Tuning a minibinder against endonuclease YncB

The target is YncB, a thermonuclease-family endonuclease from Pseudomonadota: MPAAVLLCLVIAVGDGDSLSARCDASQRPLQVRLATIDAPELRQAFGQAARSGLQGLCLHQRAQMHTLGHDAYGRTLAHVRCRGQDAAAAQVGAGLAWVPSRQAASQPQLYRLQQQARASGAGLWAQRRPMPPWDYRRRHGQP

The starting binder has 64 residues: MKKEEKIKKIAKETYEQAYKNFLEANKILKKIGQKLLTEEDFAEIFYNMLVDELKSFLLELEEE

A model of the two together, with the target as the first chain:
């Protein structure tokens, strides 16, 4: 799929790394996943905080979206900018999302932000032994 | 029972949040002269929000 840049109204935030947005009046809203991060599940520690962070940044904003394709569940994978900020970077910098290790090599700036958030104890990094969402899902039988 | 009551609460709260989001989005769309979101759009937004909430609820139940 070729990359496209869209300007979309964010209508809803599902969790700390997902949202719904209307990009074209003739189309139904897109279900969007932020491509490079993984936020805590809603009922996992910091899950509601991660949702609130993305809500505060993006909800009801005209977001700039750079689409990358679709995930296995049919959601649109995208890089999203809200209020002039990269949403993934904002979530990671605030300690509200993880950069999975497979993304670290291709996303050195996000990885650095994660290390800065860890060092400062931001958000989820205030926990002694924070559990990554992929481990949380594995313990509970979810991909 | 308790699980049934919790599901009803999740559905009610999710509906209320989706409706608030929908109304605010339509205020913005009206101000910028664009077509409003439809009832079908609301239903899709509510459905996706509810799926997210219920998925998280199921993960919580499996903890025990």
């Amino acid at each position: 799929m070729p990359a496209a840049v869209l300007l979309c109204l964010v209508i809803a935030v599902g969790d700390g790394d997902s949202l719904s947005a209307r990009c074209d009046a003739s189309q139904r809203p897109l279900q969007v996943r932020l491509a490079t991060i993984d936020a805590p599940e809603l009922r996992q520690a910091f899950g509601q905080a991660a949702r609130s962070g993305l809500q505060g940044l993006c909800l009801h904003q005209r977001a700039q979206m750079h689409t990358l394709g679709h995930d296995a569940y049919g959601r649109t994978l995208a890089h999203v900018r809200c209020r002039g900020q990269d949403a993934a970077a904002a979530q990671v910098g605030a300690g509200l999302a993880w950069v999975p290790s497979r993304q670290a090599a291709s996303q050195p700036q996000l990885y650095r932000l994660q290390q800065q958030a860890r060092a400062s104890g931001a958000g989820l990094w205030a926990q002694r032994r924070p559990m990554p969402p992929w481990d949380y899902r594995r313990r509970h039988g979810q991909p | 029972m308790k699980k049934e009551e919790k599901i009803k609460k999740i559905a009610k709260e999710t509906y209320e949040q989706a409706y608030k989001n929908f109304l605010e989005a339509n205020k913005i769309l009206k101000k910028i002269g664009q077509k409003l979101l439809t009832e079908e759009d609301f239903a899709e937004i509510f459905y996706n929000m509810l799926v997210d909430e219920l998925k998280s609820f199921l993960l919580e139940l499996e903890e025990e």

The site spans target strands carrying Leu9, Ile11, Asp15, Arg22 and His60, loops bearing Arg28 and Arg43, and a helical patch around Tyr136. The binder presents two helices joined by a loop. Nothing here is measured; structures and outcomes alike are computational predictions. Each variant builds on the current lead, initially the starting binder.

1. Problem: Binder Leu59 rests against target Glu41, Tyr136 and His140. True or false: L59S would boost affinity. Solution: False; predicted affinity goes down, and no reliable pose emerges. Serine is probably too small and polar to replace leucine's packing.

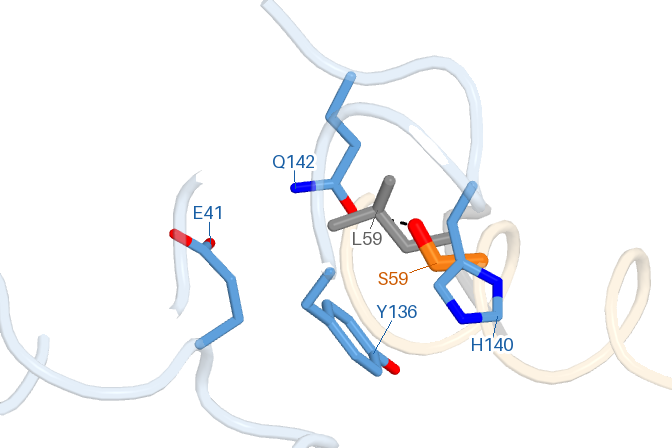
L59S, with the old side chain gray, the new one orange, and target Glu41, Tyr136, His140 and Gln142 blue. Dashes in these pictures mark polar contacts in a single prediction; some don't hold up in repeat predictions, and the text doesn't count them.

2. Problem: Binder Asn21 makes a backbone hydrogen bond to target His60, and binder Ile45 touches target Ile11. Would N21S+I45F mature affinity? Solution: No, it sharply erodes predicted affinity, leaving the pose uncertain. Phenylalanine may crowd the strand surface, but either swap could be responsible.

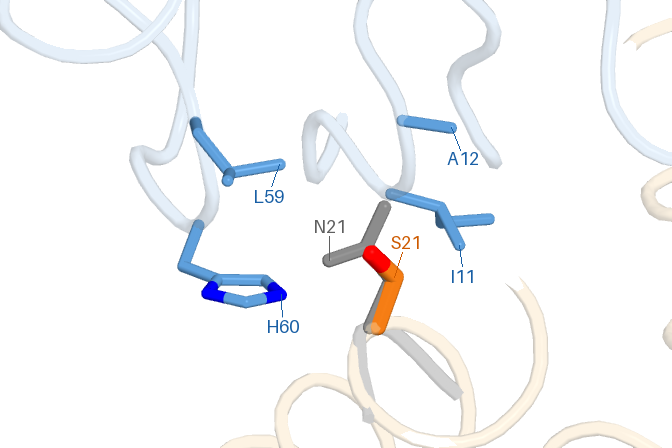
N21S overlaid on the lead's pose, near target Ile11 and His60.

3. Problem: Binder Ile32 grazes target Arg62, while binder Leu59 sits on the Tyr136 patch. Is I32T+L59Q predicted to strengthen or weaken binding? Solution: To weaken it greatly. There is no dependable structure, but lost hydrophobic packing would fit both replacements of this leucine.

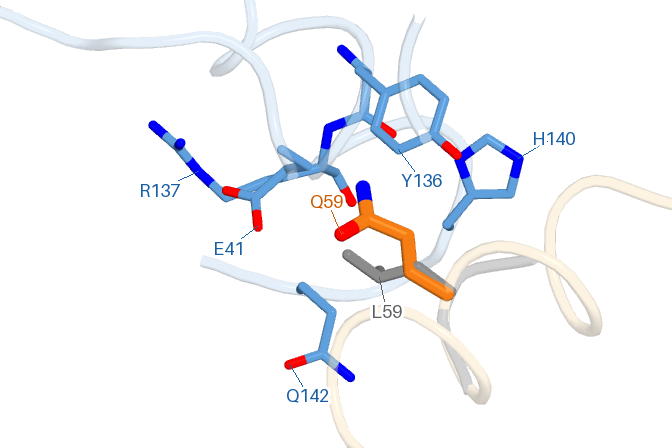
L59Q overlaid on the lead's pose, near target Glu41, Tyr136 and His140.

4. Problem: Binder Ile28 touches target Leu9 and His60. Binder Ser56 nestles against target Leu42 and Arg43, hydrogen bonding to the latter's backbone. True or false: I28K+S56D would outperform the current lead. Solution: False, it is predicted to underperform badly, with no clear pose. Both swaps may force charge into snug contacts.

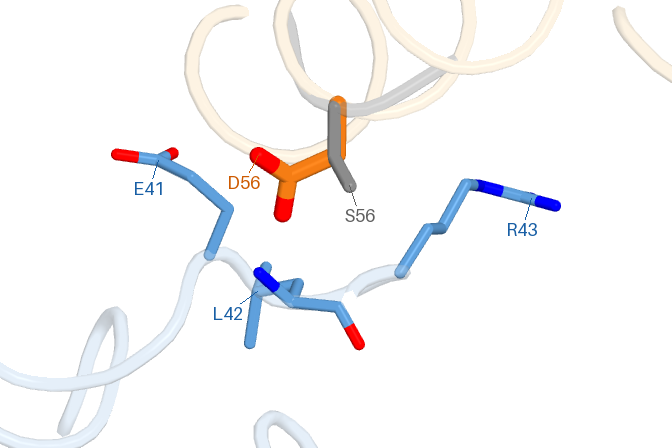
S56D overlaid on the lead's pose, near target Glu41, Leu42 and Arg43.

5. Problem: Binder Asn21 bonds to target His60, and binder Asp41 leans on target Pro29. True or false: N21Q+D41Y would boost affinity. Solution: False; predicted affinity falls steeply. The larger side chains may not fit, though no trustworthy pose shows why.

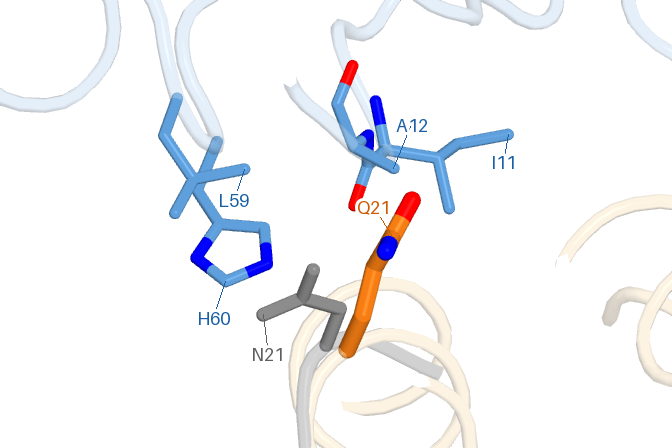
N21Q overlaid on the lead's pose, near target Leu59 and His60.

6. Problem: Leu37, in the binder's loop, lies against target Ile11 and Arg22, while binder Ser56 bonds to the target backbone. Would L37V+S56V mature affinity? Solution: No, predicted affinity erodes severely, and the placement is unclear. Valine has neither leucine's reach nor serine's hydroxyl, so both contacts may suffer.

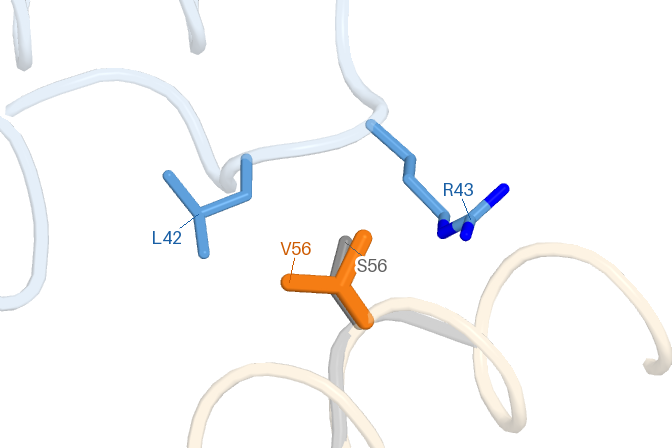
S56V overlaid on the lead's pose, near target Leu42 and Arg43.

7. Problem: Binder Asp41 meets target Pro29, and binder Ser56 meets target Leu42 and Arg43. Is D41N+S56I predicted to strengthen or weaken binding? Solution: To weaken it greatly, with no settled pose. A small hydrogen-bonding residue seems to suit position 56, although every swap there comes with another.

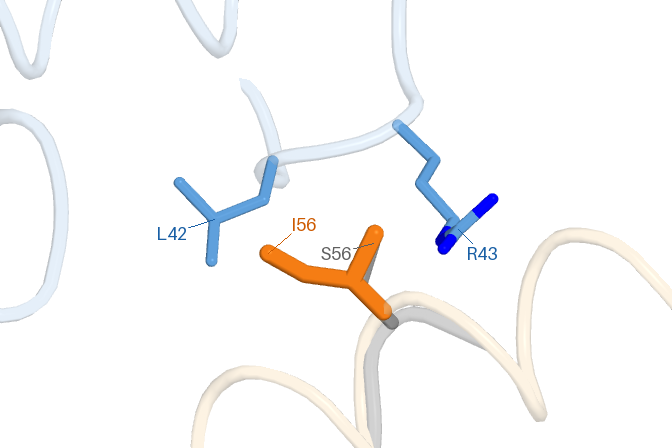
S56I overlaid on the lead's pose, near target Leu42 and Arg43.

8. Problem: Ala25, on the binder's first helix, touches target Ile11. True or false: A25Q would outperform the current lead. Solution: False, its modelled binding is far weaker, and the complex is poorly defined. Glutamine is probably too long for this space.

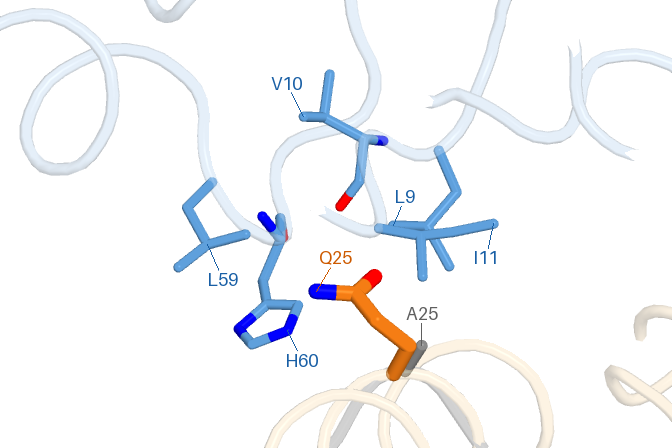
A25Q overlaid on the lead's pose, near target Leu9, Ile11 and His60.

9. Problem: Binder Ala25 offers target Ile11 a methyl group. True or false: A25S would boost affinity. Solution: True, predicted affinity rises greatly, and this becomes the current lead. Ser25 keeps the Ile11 contact and hydrogen bonds to target His60, while binder Leu36 gains a backbone bond to target Arg22. Serine apparently supplies a polar group while fitting where glutamine cannot.

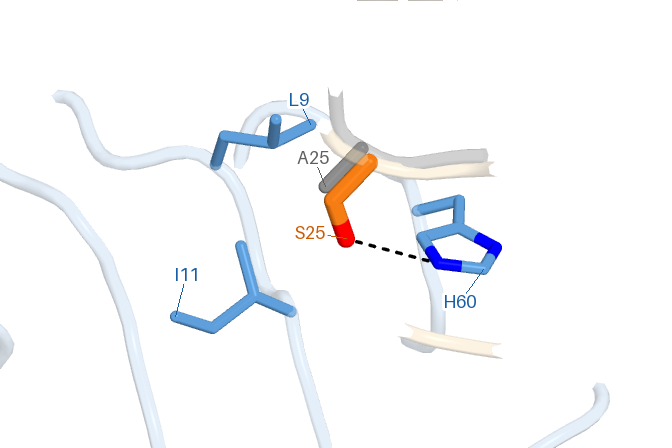
A25S beside target Leu9, Ile11 and His60.

10. Problem: Binder Leu37 contacts target Ile11 and Arg22. Would L37E mature affinity? Solution: No, predicted affinity drops sharply, without a credible pose. Any attraction to the arginine probably cannot repay the cost of putting a charge against isoleucine.

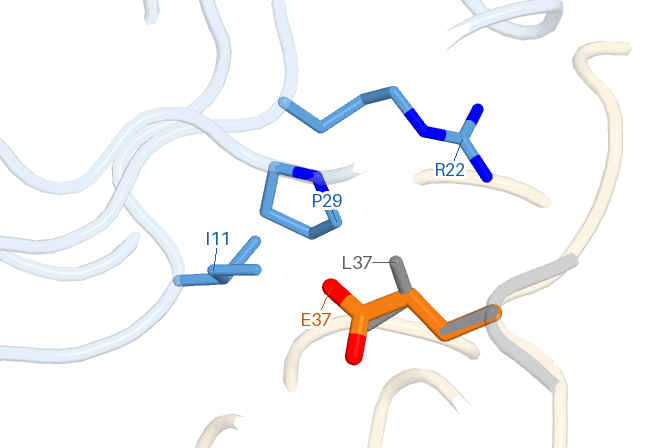
L37E overlaid on the lead's pose, near target Ile11, Arg22 and Pro29.

11. Problem: Glu24, on the binder's first helix, rests on target His60. Is E24Q predicted to strengthen or weaken binding? Solution: Neither; predicted binding stays about the same, and the swap is not kept. Glutamine makes the same contact, suggesting that the charge matters little.

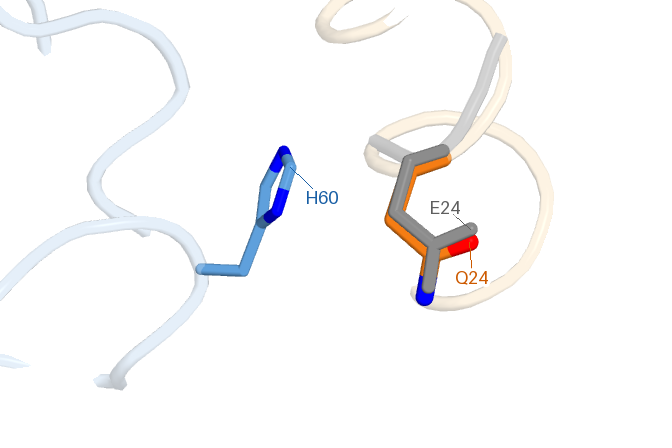
E24Q beside target His60.

12. Problem: Binder Leu37 touches target Ile11 and Arg22. Binder Glu40 holds target Arg28 through packing, a salt bridge and a backbone hydrogen bond. True or false: L37V+E40S would outperform the current lead. Solution: False, it is predicted to underperform. Val37 keeps only Ile11, and Ser40 makes no lasting contact. Other contacts shift too: binder Lys35 trades target Arg22 for Gln27, and binder Ser56 loses a bond to target Leu42. The shorter side chains probably loosen the hold on both arginines.

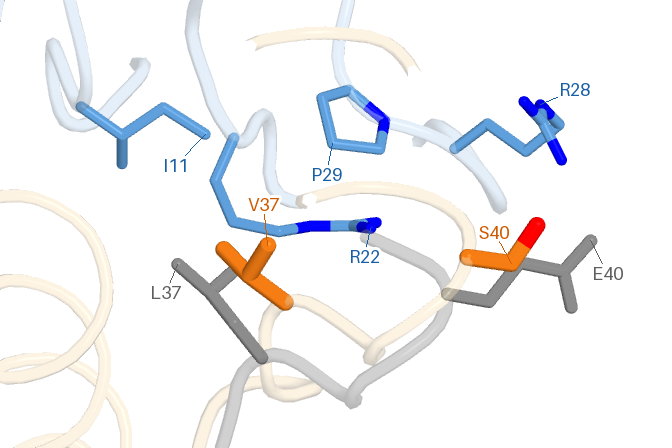
L37V+E40S beside target Ile11, Arg22, Arg28 and Pro29.

13. Problem: Leu36, in the binder's loop, makes a backbone hydrogen bond to target Arg22. True or false: L36E would boost affinity. Solution: False; predicted affinity stays about level, and the current lead stands. Glu36 keeps the bond, which presumably depends little on the side chain.

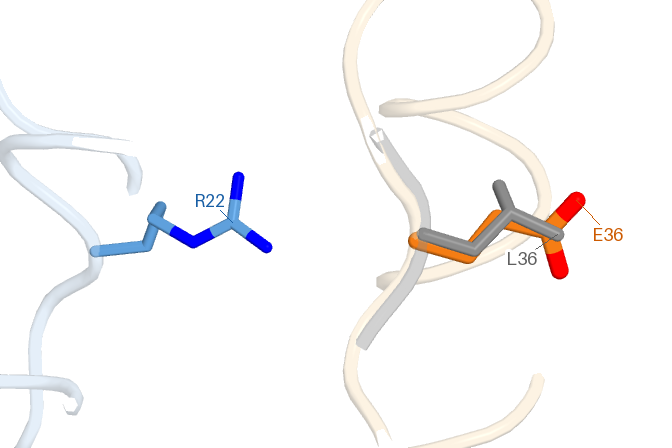
L36E beside target Arg22.

14. Problem: Gln17 and Leu23, on the binder's first helix, make no consistent target contact. Would Q17M+L23K mature affinity? Solution: Yes, predicted affinity improves, and both swaps carry forward. Met17 lies against target Arg51, while Lys23 stays unengaged. Methionine packing along the arginine's carbon chain is a plausible cause, but neither swap is tested alone.

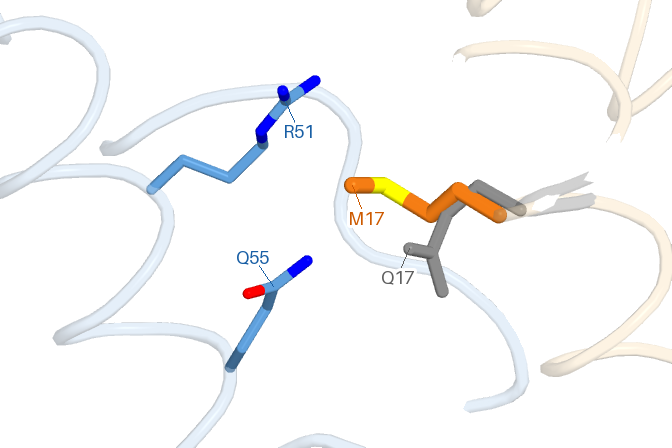
Q17M beside target Arg51 and Gln55.

15. Problem: Binder Ile10 brushes target Arg43, and binder Glu44 forms a salt bridge with target Arg28. Is I10V+E44K predicted to strengthen or weaken binding? Solution: To weaken it greatly, leaving the pose unresolved. The charge reversal likely turns attraction into repulsion, though I10V may contribute.

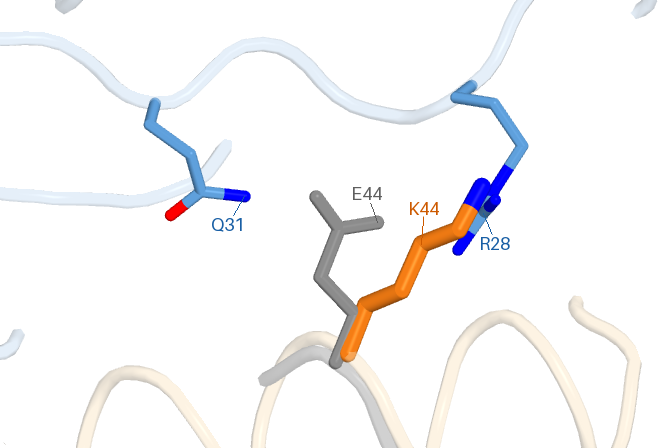
E44K overlaid on the lead's pose, near target Arg28 and Gln31.

16. Problem: Binder Leu36 has its backbone bond to target Arg22, and Asp52, on the binder's second helix, sits near the like-charged target Asp15. True or false: L36E+D52Q would outperform the current lead. Solution: True, it is predicted to bind better, and both swaps stay. Glu36 retains the bond, while Gln52 touches target Gly14 and hydrogen bonds to target Asp15 and Ser18. Since L36E alone is about neutral on an earlier lead, the gain probably comes from replacing repulsion with hydrogen bonds.

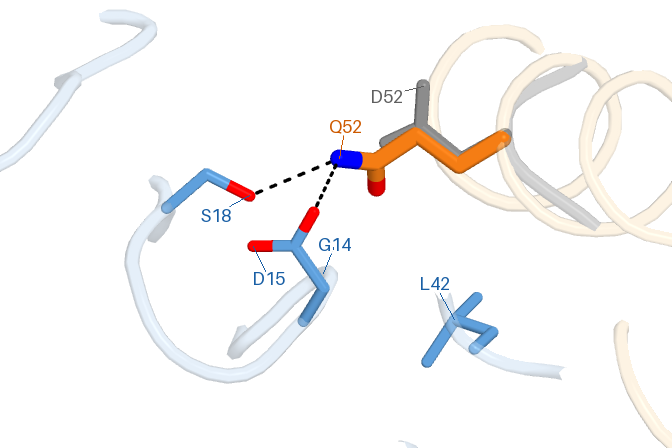
D52Q beside target Gly14, Asp15, Ser18 and Leu42.

The best design carries Q17M+L23K+A25S+L36E+D52Q, has a confidently modelled interface, and is predicted to bind far better than the start: MKKEEKIKKIAKETYEMAYKNFKESNKILKKIGQKELTEEDFAEIFYNMLVQELKSFLLELEEE

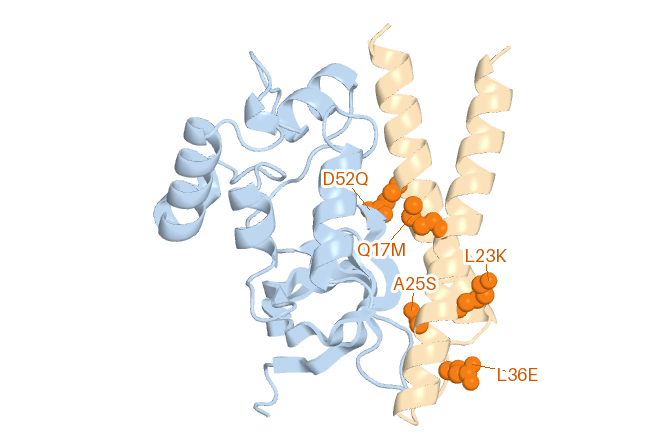
The final complex, with the target pale blue, the binder pale orange and the changed side chains as orange spheres.

So what does YncB want? The predictions favor hydrophobic side chains over the target's Leu9 and Ile11, supplied by binder Ile28, Leu29, Leu37 and Ile45, and a leucine at binder position 59 against target Tyr136 and His140. They favor small hydrogen-bonding serines at binder position 25 and probably 56. Methionine at 17 may add useful packing.

Charge preferences look local. Binder Asp41, Glu44, Glu53 and Glu60 pair with target arginines, whereas neutral glutamine suits binder position 52, beside target Asp15. The predictions argue against a long side chain at binder position 25, an acid at 37 and a polar residue at 59. Less certainly, because those swaps come in pairs, they discourage enlarging Ser56, shortening Leu37 and Glu40, or reversing the charge of Glu44.